Researcher: The target is a DUF551 domain-containing protein from unclassified Caudoviricetes.

Target sequence: MDKWISTSDRLPEPEKEVLAFCRTRGGVDYSCVAIYIAPGTPREESTINWDCDACRYDDERDECFVVPGWYEMLKNWDEYVCVGIEDDVTHWMELPEVPEEGKNGRG

Starting nanobody: EVQLVESGGGVVQPGGSLRLSCVASRIIVEYSVMAWYRQTPGNQRDWLATILGDSPPIYADSVKGRFTVSRDNAKNTVYLQMNSLRPEDTALYYCRDLLNNYWGQGTLVTVSS

This is the structural model for those sequences.
């Protein structure tokens, strides 16, 4: 748990991929790559604007907003899909940075 | 695209040990987020462990203390050392790249008398 950050302490920068630690209602833990969507995120300004199921109409603002919460990032060869996480996201951690030398592979 | 190839599965007696390997191509496992899962027939794949960067690996409670994930960066390989095996550990074991969402084909582990 050295680098885990509790979601009760702070949330990550919105829209940034992180490693999330999740717990189902049955008490099963797992980890996944996820993003956090902050309240009030307009559909057109979000990385998941193409997922209509994640959006709701707001009568007061007369526009659509992404439902705030956590979304699992599922990247396939033929599509990118964000799936809302209904389980409890209790912790998150930063993904690793890729060093310049590691990226080139020369030693 | 990413390719992940698991190996090392087999038949082992209860209390025994096995070491699984996952060899990756087209990614560098050191800079990705690598995980192990297992699946029994008719059930969803269960997450077991995740390794990323220089952080200590994280484990599901069901395998904590018995399973150890490690990585050999020179061979671009992730390992799952399984000790104190039980019949309920019988499953098809998968390696997964969480960043790119690629799965291996799996390697079968059978724990039986």
């Amino acid at each position: 748990m050295d680098k885990w950050i509790s979601t009760s302490d702070r949330l990550p920068e919105p829209e940034k991929e992180v490693l999330a630690f999740c717990r189902t209602r049955g008490g099963v833990d797992y980890s996944c790559v996820a993003i956090y969507i902050a309240p009030g995120t307009p559909r057109e300004e979000s990385t998941i604007n193409w997922d209509c199921d994640a959006c709701r109409y707001d009568d007061e603002r007369d526009e659509c907003f992404v439902v705030p919460g956590w979304y699992e990032m599922l990247k396939n060869w033929d599509e990118y899909v964000c799936v809302g996480i209904e389980d409890d996201v209790t912790h998150w951690m930063e993904l690793p940075e890729v060093p310049e030398e590691g990226k080139n592979g020369r030693g | 695209e990413v390719q992940l190839v698991e190996s090392g599965g087999g038949v082992v007696q209860p209390g025994g040990s096995l070491r699984l390997s996952c060899v990756a191509s087209r990614i560098i496992v050191e800079y990705s987020v690598m995980a192990w899962y297992r699946q029994t027939p008719g059930n969803q794949r269960d997450w077991l462990a995740t390794i990323l960067g220089d952080s200590p690996p994280i484990y599901a409670d069901s395998v904590k203390g018995r399973f150890t994930v490690s990585r050999d960066n020179a061979k671009n390989t992730v390992y799952l050392q399984m000790n104190s095996l039980r019949p309920e550990d019988t499953a098809l074991y998968y390696c997964r790249d969480l960043l790119n969402n690629y799965w291996g084909q799996g390697t079968l582990v059978t724990v039986s008398s």

Modeller: All structures and binding outcomes here are computed predictions, not measurements.

Researcher: Numbering each chain sequentially, the first trial is L to F at position 99 of the binder. This CDR3 leucine rests against target V33 and L95. What happens?

Modeller: The variant is far less likely to bind, by the model, and has no reliable pose. A rigid ring may fit poorly where the smaller leucine sits.

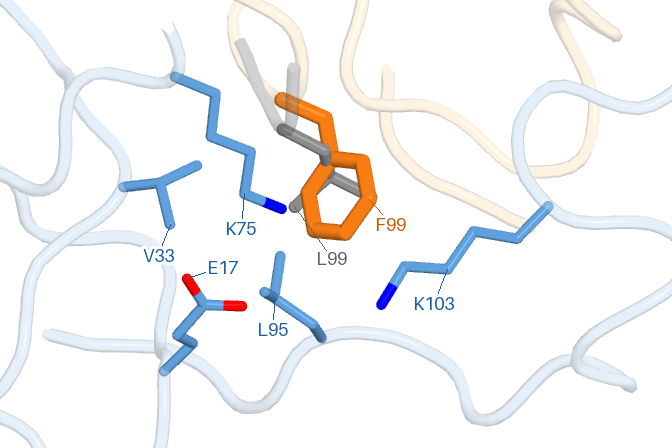
L to F at position 99 near target V33 and L95, with the old side chain gray, the new one orange and target residues blue. These views use one predicted model apiece and draw its polar contacts as dashes; only those that persist from model to model count as bonds in the text.

Researcher: What about S to A at position 55, in CDR2? The serine grazes target K3 and M93.

Modeller: The predicted chance of binding is about the same. Alanine sits more snugly against both, and binder V33 settles against target L19, but the starting design remains the reference.

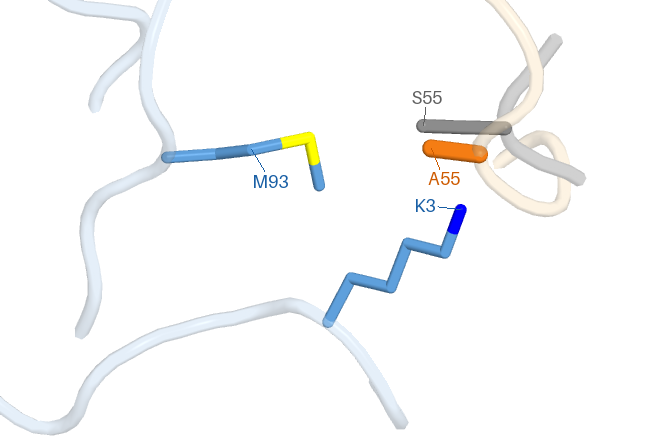
S to A at position 55 beside target K3 and M93.

Researcher: Next come V to Y at position 33, I to V at 58 and L to I at 98. Binder V33, in CDR1, brushes target L19, L95 and P96; I58, in CDR2, leans on target W4 and F21; L98, in CDR3, skims target L19, S31 and V33.

Modeller: Binding becomes much less likely, and the model cannot place the nanobody reliably. Tyrosine may crowd the interface or valine leave a gap, but the effects cannot be separated.

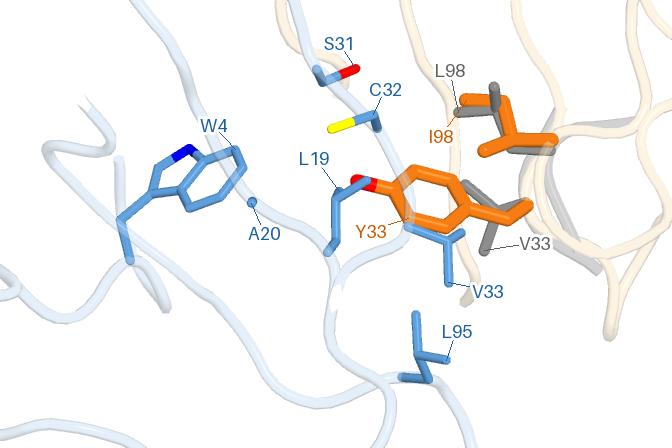
The replacements at 33 and 98, overlaid on the reference pose near target L19, S31 and V33.

Researcher: And Y to R at position 31, V to F at 33 and P to T at 56? Binder Y31, in CDR1, lies against target V98 and P99, binder V33 grazes the L19 area, and P56, in CDR2, has no lasting contact.

Modeller: The model finds this far less likely to bind, with no dependable pose. Putting a charge on a nonpolar patch could contribute, as could the bulk at 33.

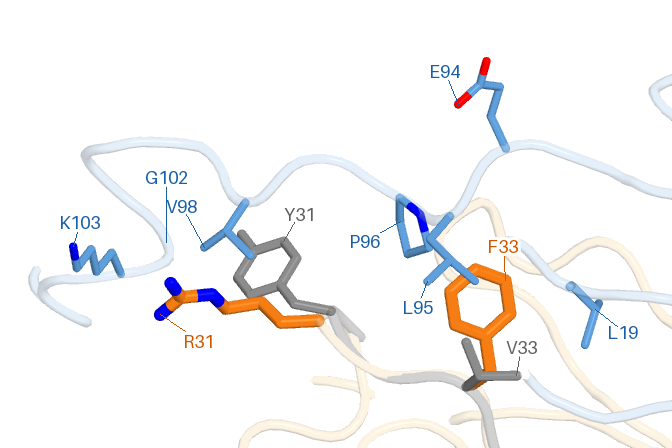
The replacements at 31 and 33, overlaid on the reference pose near target L19, P96 and V98.

Researcher: How about Y to W at position 31, P to V at 56 and N to F at 101? Binder Y31 covers target V98 and P99, P56 is free, and N101, in CDR3, touches target K75.

Modeller: Predicted binding is much less likely, and no convincing complex forms. Phenylalanine may suit the lysine's surroundings poorly, though no replacement is isolated.

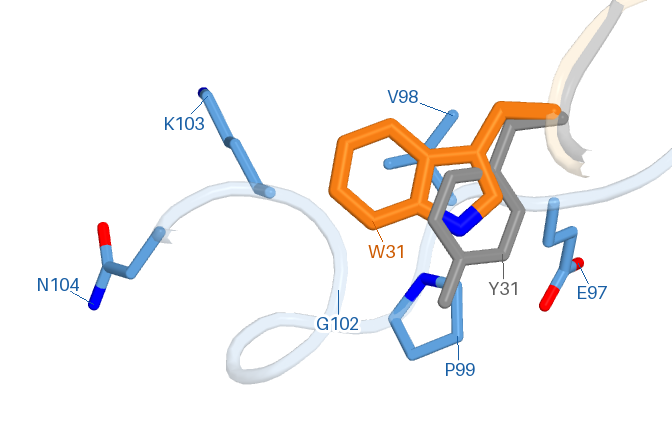
Y to W at position 31, overlaid on the reference pose near target V98 and P99.

Researcher: Take V to A at position 33, T to P at 50 and L to F at 52. Binder V33 lightly meets target L19, L95 and P96. In CDR2, T50 hydrogen-bonds to target S31, and L52 contacts target L19 and M93.

Modeller: That set is far less likely to bind, by the model, and its placement is uncertain. Proline lacks threonine's hydroxyl and can distort a strand, one plausible cause among several.

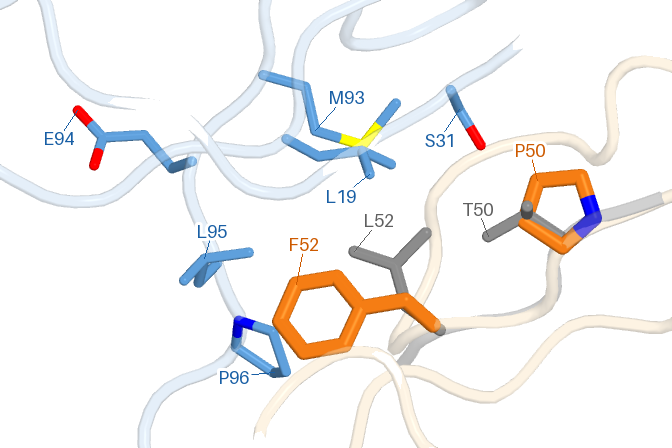
The replacements at 50 and 52, overlaid on the reference pose near target L19, S31 and M93.

Researcher: What of L to T at position 52, I to W at 58 and L to Q at 98? Binder L52 meets target L19 and M93, I58 meets target W4 and F21, and L98 grazes target L19, S31 and V33.

Modeller: The modelled likelihood of binding drops sharply, leaving no trustworthy pose. Added polarity on this greasy surface, or an oversized tryptophan, could be responsible.

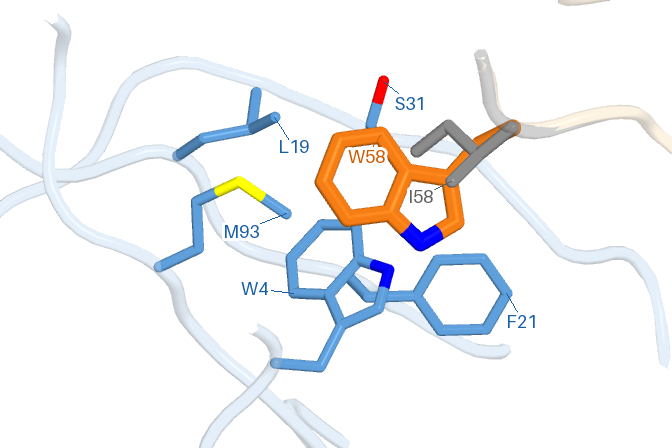
I to W at position 58, overlaid on the reference pose near target W4 and F21.

Researcher: Now L to Y at position 99 alone, where leucine touches target V33 and L95.

Modeller: This is far less likely to bind, and the model settles on no clear pose. Together with phenylalanine, it suggests that aromatic rings fit badly here.

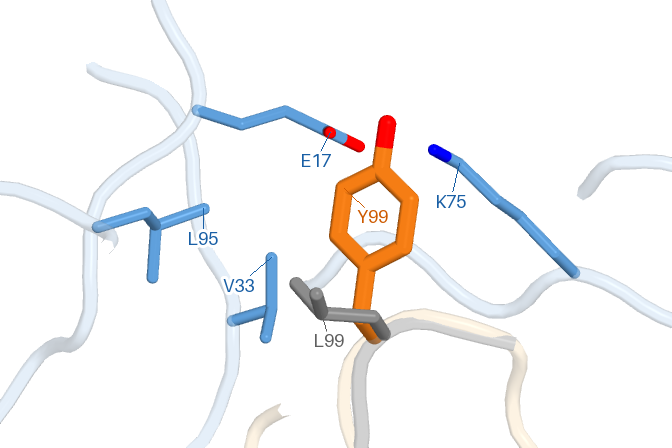
L to Y at position 99, overlaid on the reference pose near target V33 and L95.

Researcher: And R to F at position 26? This CDR1 arginine makes no consistent contact with the target.

Modeller: By the model, the variant is more likely to bind, and it becomes the reference. Phenylalanine makes no consistent contact either, so the interface does not explain the gain.

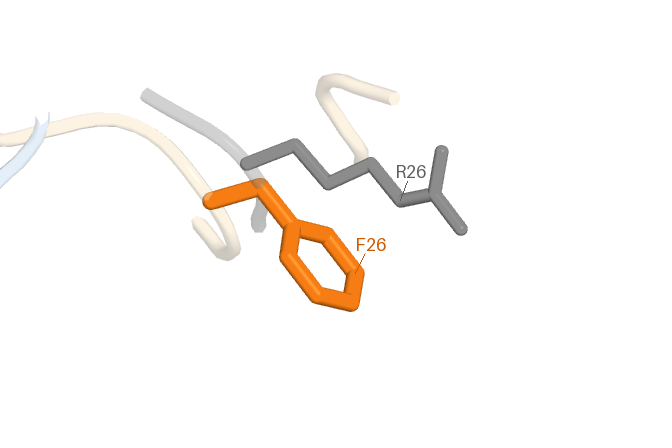
R to F at position 26, with no target residue close enough to draw.

Researcher: Next are Y to K at position 31, P to L at 56 and L to V at 99. Binder Y31 lies on target V98 and P99, P56 is free, and L99 touches target V33.

Modeller: Binding is predicted to be much less likely, without a credible pose. Lysine gives up a flat ring and valine shortens the reach at 99; either might matter.

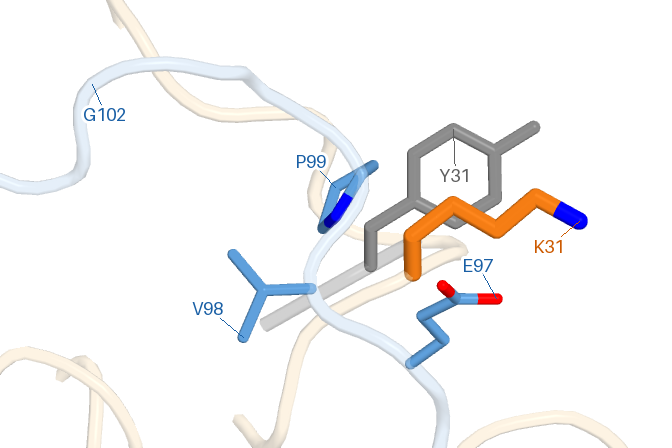
Y to K at position 31 near target V98 and P99.

Researcher: What about I to V at position 27, L to V at 52 and S to A at 55? Binder I27, in CDR1, has no lasting contact, L52 rests on target L19, M93 and P96, and S55 on target M93.

Modeller: This combination is more likely to bind, by the model, and carries forward as the reference. Each position keeps its partners, with 27 still free, while target L19 gains binder V33 and loses binder T50. Valine at 52 may let the surfaces settle differently. Alanine alone made little difference earlier, and the credit cannot be assigned.

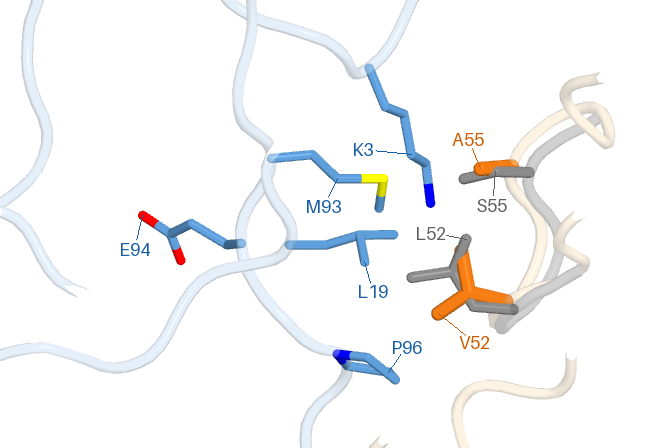
The replacements at 52 and 55 near target L19, M93 and P96.

Researcher: Consider D to N at position 54, L to N at 98 and Y to Q at 102. Binder D54, in CDR2, brushes target K3; L98 brushes target L19, S31 and V33; Y102, in CDR3, has no regular partner.

Modeller: The model rates it far less likely to bind and offers no firm pose. Losing a negative charge near lysine, or a nonpolar side chain at 98, may contribute.

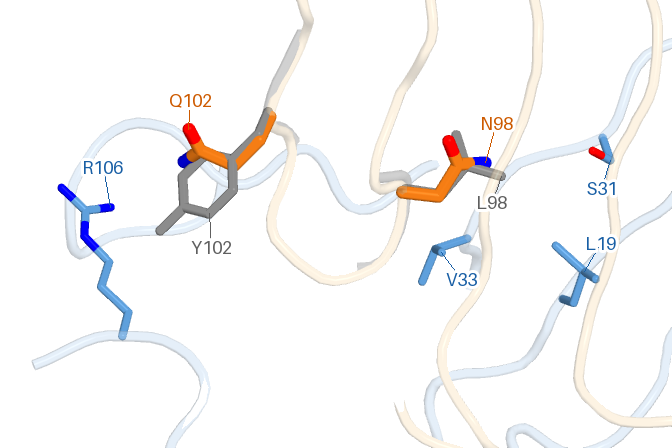
The replacements at 98 and 102, overlaid on the reference pose near target L19, V33 and R106.

Researcher: And F to R at position 26, V to I at 27 and I to D at 28? None of these CDR1 residues touches the target consistently.

Modeller: It is about as likely to bind, by the model, so the reference stands. The new residues also lack steady contacts. Undoing two earlier replacements either costs little or is offset by the aspartate.

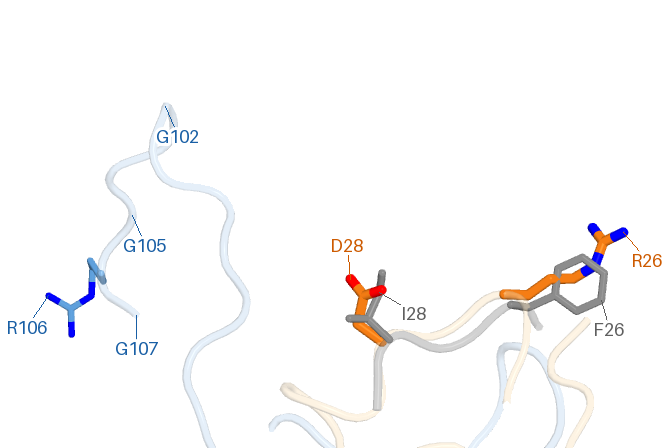
The replacements at 26 and 28 near target G102, G105 and R106.

Researcher: What does L to F at position 99 do in the current reference? Leucine still contacts target V33 and L95.

Modeller: It makes binding less likely in the model, though a pose survives this time. The ring keeps target L95 but trades V33 for E17, an acidic and presumably poorer partner.

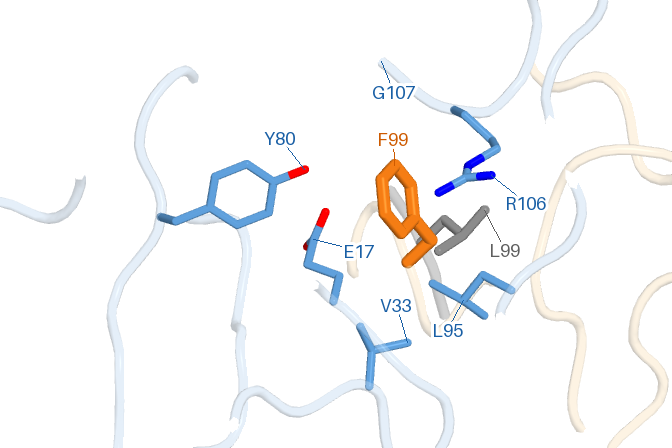
L to F at position 99 near target E17, V33 and L95.

Researcher: How about I to D at position 28, Y to W at 31 and P to D at 56? Binder I28 and P56 have no lasting contacts, and Y31 lies against target V98 and P99.

Modeller: The result is more likely to bind, by the model, and becomes the reference. Binder W31 keeps the same partners, D56 grazes target M1, and D28 stays free. The broader ring may cover the valine and proline better, although the aspartates could share the credit. Tryptophan's earlier poor showing may therefore reflect the replacements accompanying it.

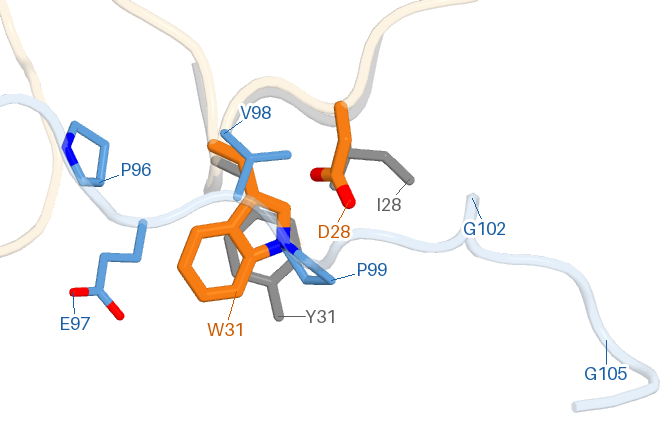
The replacements at 28 and 31 near target V98, P99 and G102.

Researcher: Then T to R at position 50, where threonine hydrogen-bonds to target S31?

Modeller: Predicted binding becomes far less likely. The nanobody adopts a different pose, with arginine hydrogen-bonding to the backbone of target T7. The long, charged side chain probably cannot fit in threonine's place.

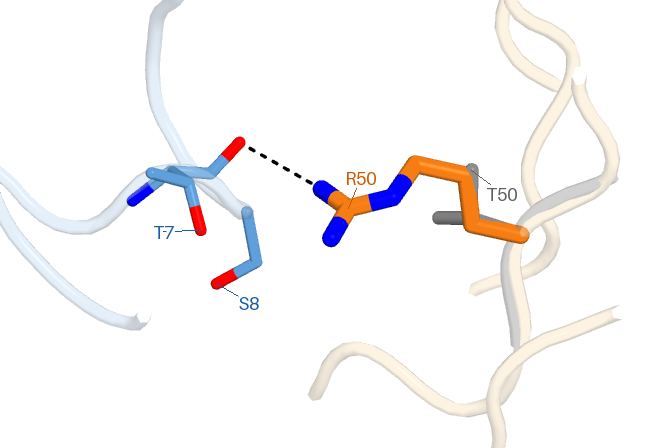
T to R at position 50 near target T7 and S8, with the old binder overlaid on the new pose.

Researcher: What about V to I at position 33, I to L at 58 and N to D at 100? Binder V33 contacts target L19, I58 contacts target W4 and F21, and N100, in CDR3, skims target K75.

Modeller: The variant is much less likely to bind, by the model. Yet binder I33 adds target L95, and D100 forms a salt bridge with target K75. Binder L58 keeps W4 but loses F21, which may outweigh those gains, though that is not isolated.

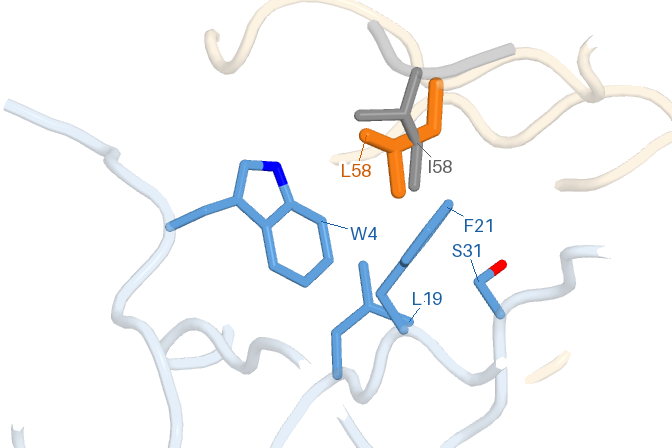
I to L at position 58 near target W4 and F21.

Researcher: And V to M at position 52, D to L at 56 and N to E at 101? Binder V52 sits against target L19, M93 and P96, D56 grazes target M1, and N101 touches target K75 and hydrogen-bonds to its backbone.

Modeller: Binding is far less likely in the model, with no settled pose. Methionine may be too long, and glutamate's side chain cannot donate a hydrogen bond as asparagine's can; the cause remains unresolved.

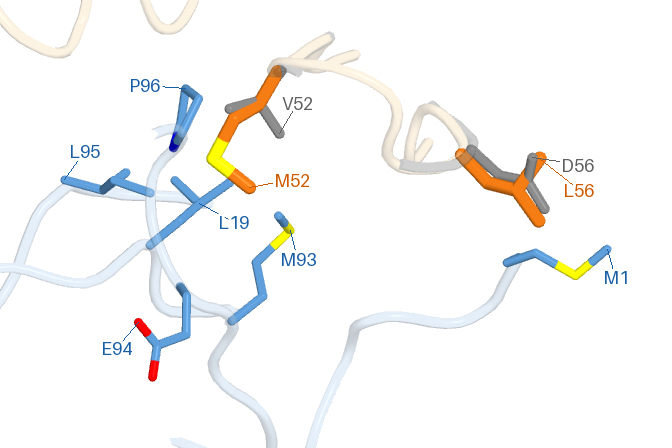
The replacements at 52 and 56, overlaid on the reference pose near target M1, L19 and M93.

Researcher: Which design is best overall?

Modeller: The one carrying F26, V27, D28, W31, V52, A55 and D56. By the model it is far more likely to bind than the start, with moderate confidence in its interface.

Final sequence: EVQLVESGGGVVQPGGSLRLSCVASFVDVEWSVMAWYRQTPGNQRDWLATIVGDADPIYADSVKGRFTVSRDNAKNTVYLQMNSLRPEDTALYYCRDLLNNYWGQGTLVTVSS

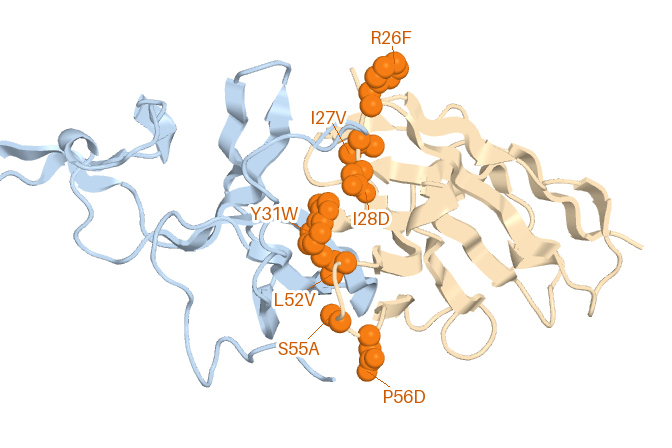
The whole final complex, with the target pale blue, the binder pale orange and side chains that differ from the start as orange spheres.

Researcher: What does this target want from a binder?

Modeller: The predictions favor compact nonpolar side chains over the target's strands and adjoining loops: binder V33 and V52 on target L19, with V52 also reaching M93 and P96; I58 on target W4 and F21; and L99 on target V33 and L95. Binder A55 fits beside target K3 and M93, and an aromatic at 31, tryptophan in the best design, covers target V98 and P99.

Framework W47, never varied, lies across target F21, D29, Y30 and S31. Both it and binder T50 hydrogen-bond to target S31, while binder N101 bonds to the backbone of target K75.

The clearest things to avoid are phenylalanine or tyrosine at 99 and arginine at 50. On weaker evidence from combined replacements, the predictions also disfavor bulk at 33, 52 or 58, positive charge at 31 and polar residues at 98.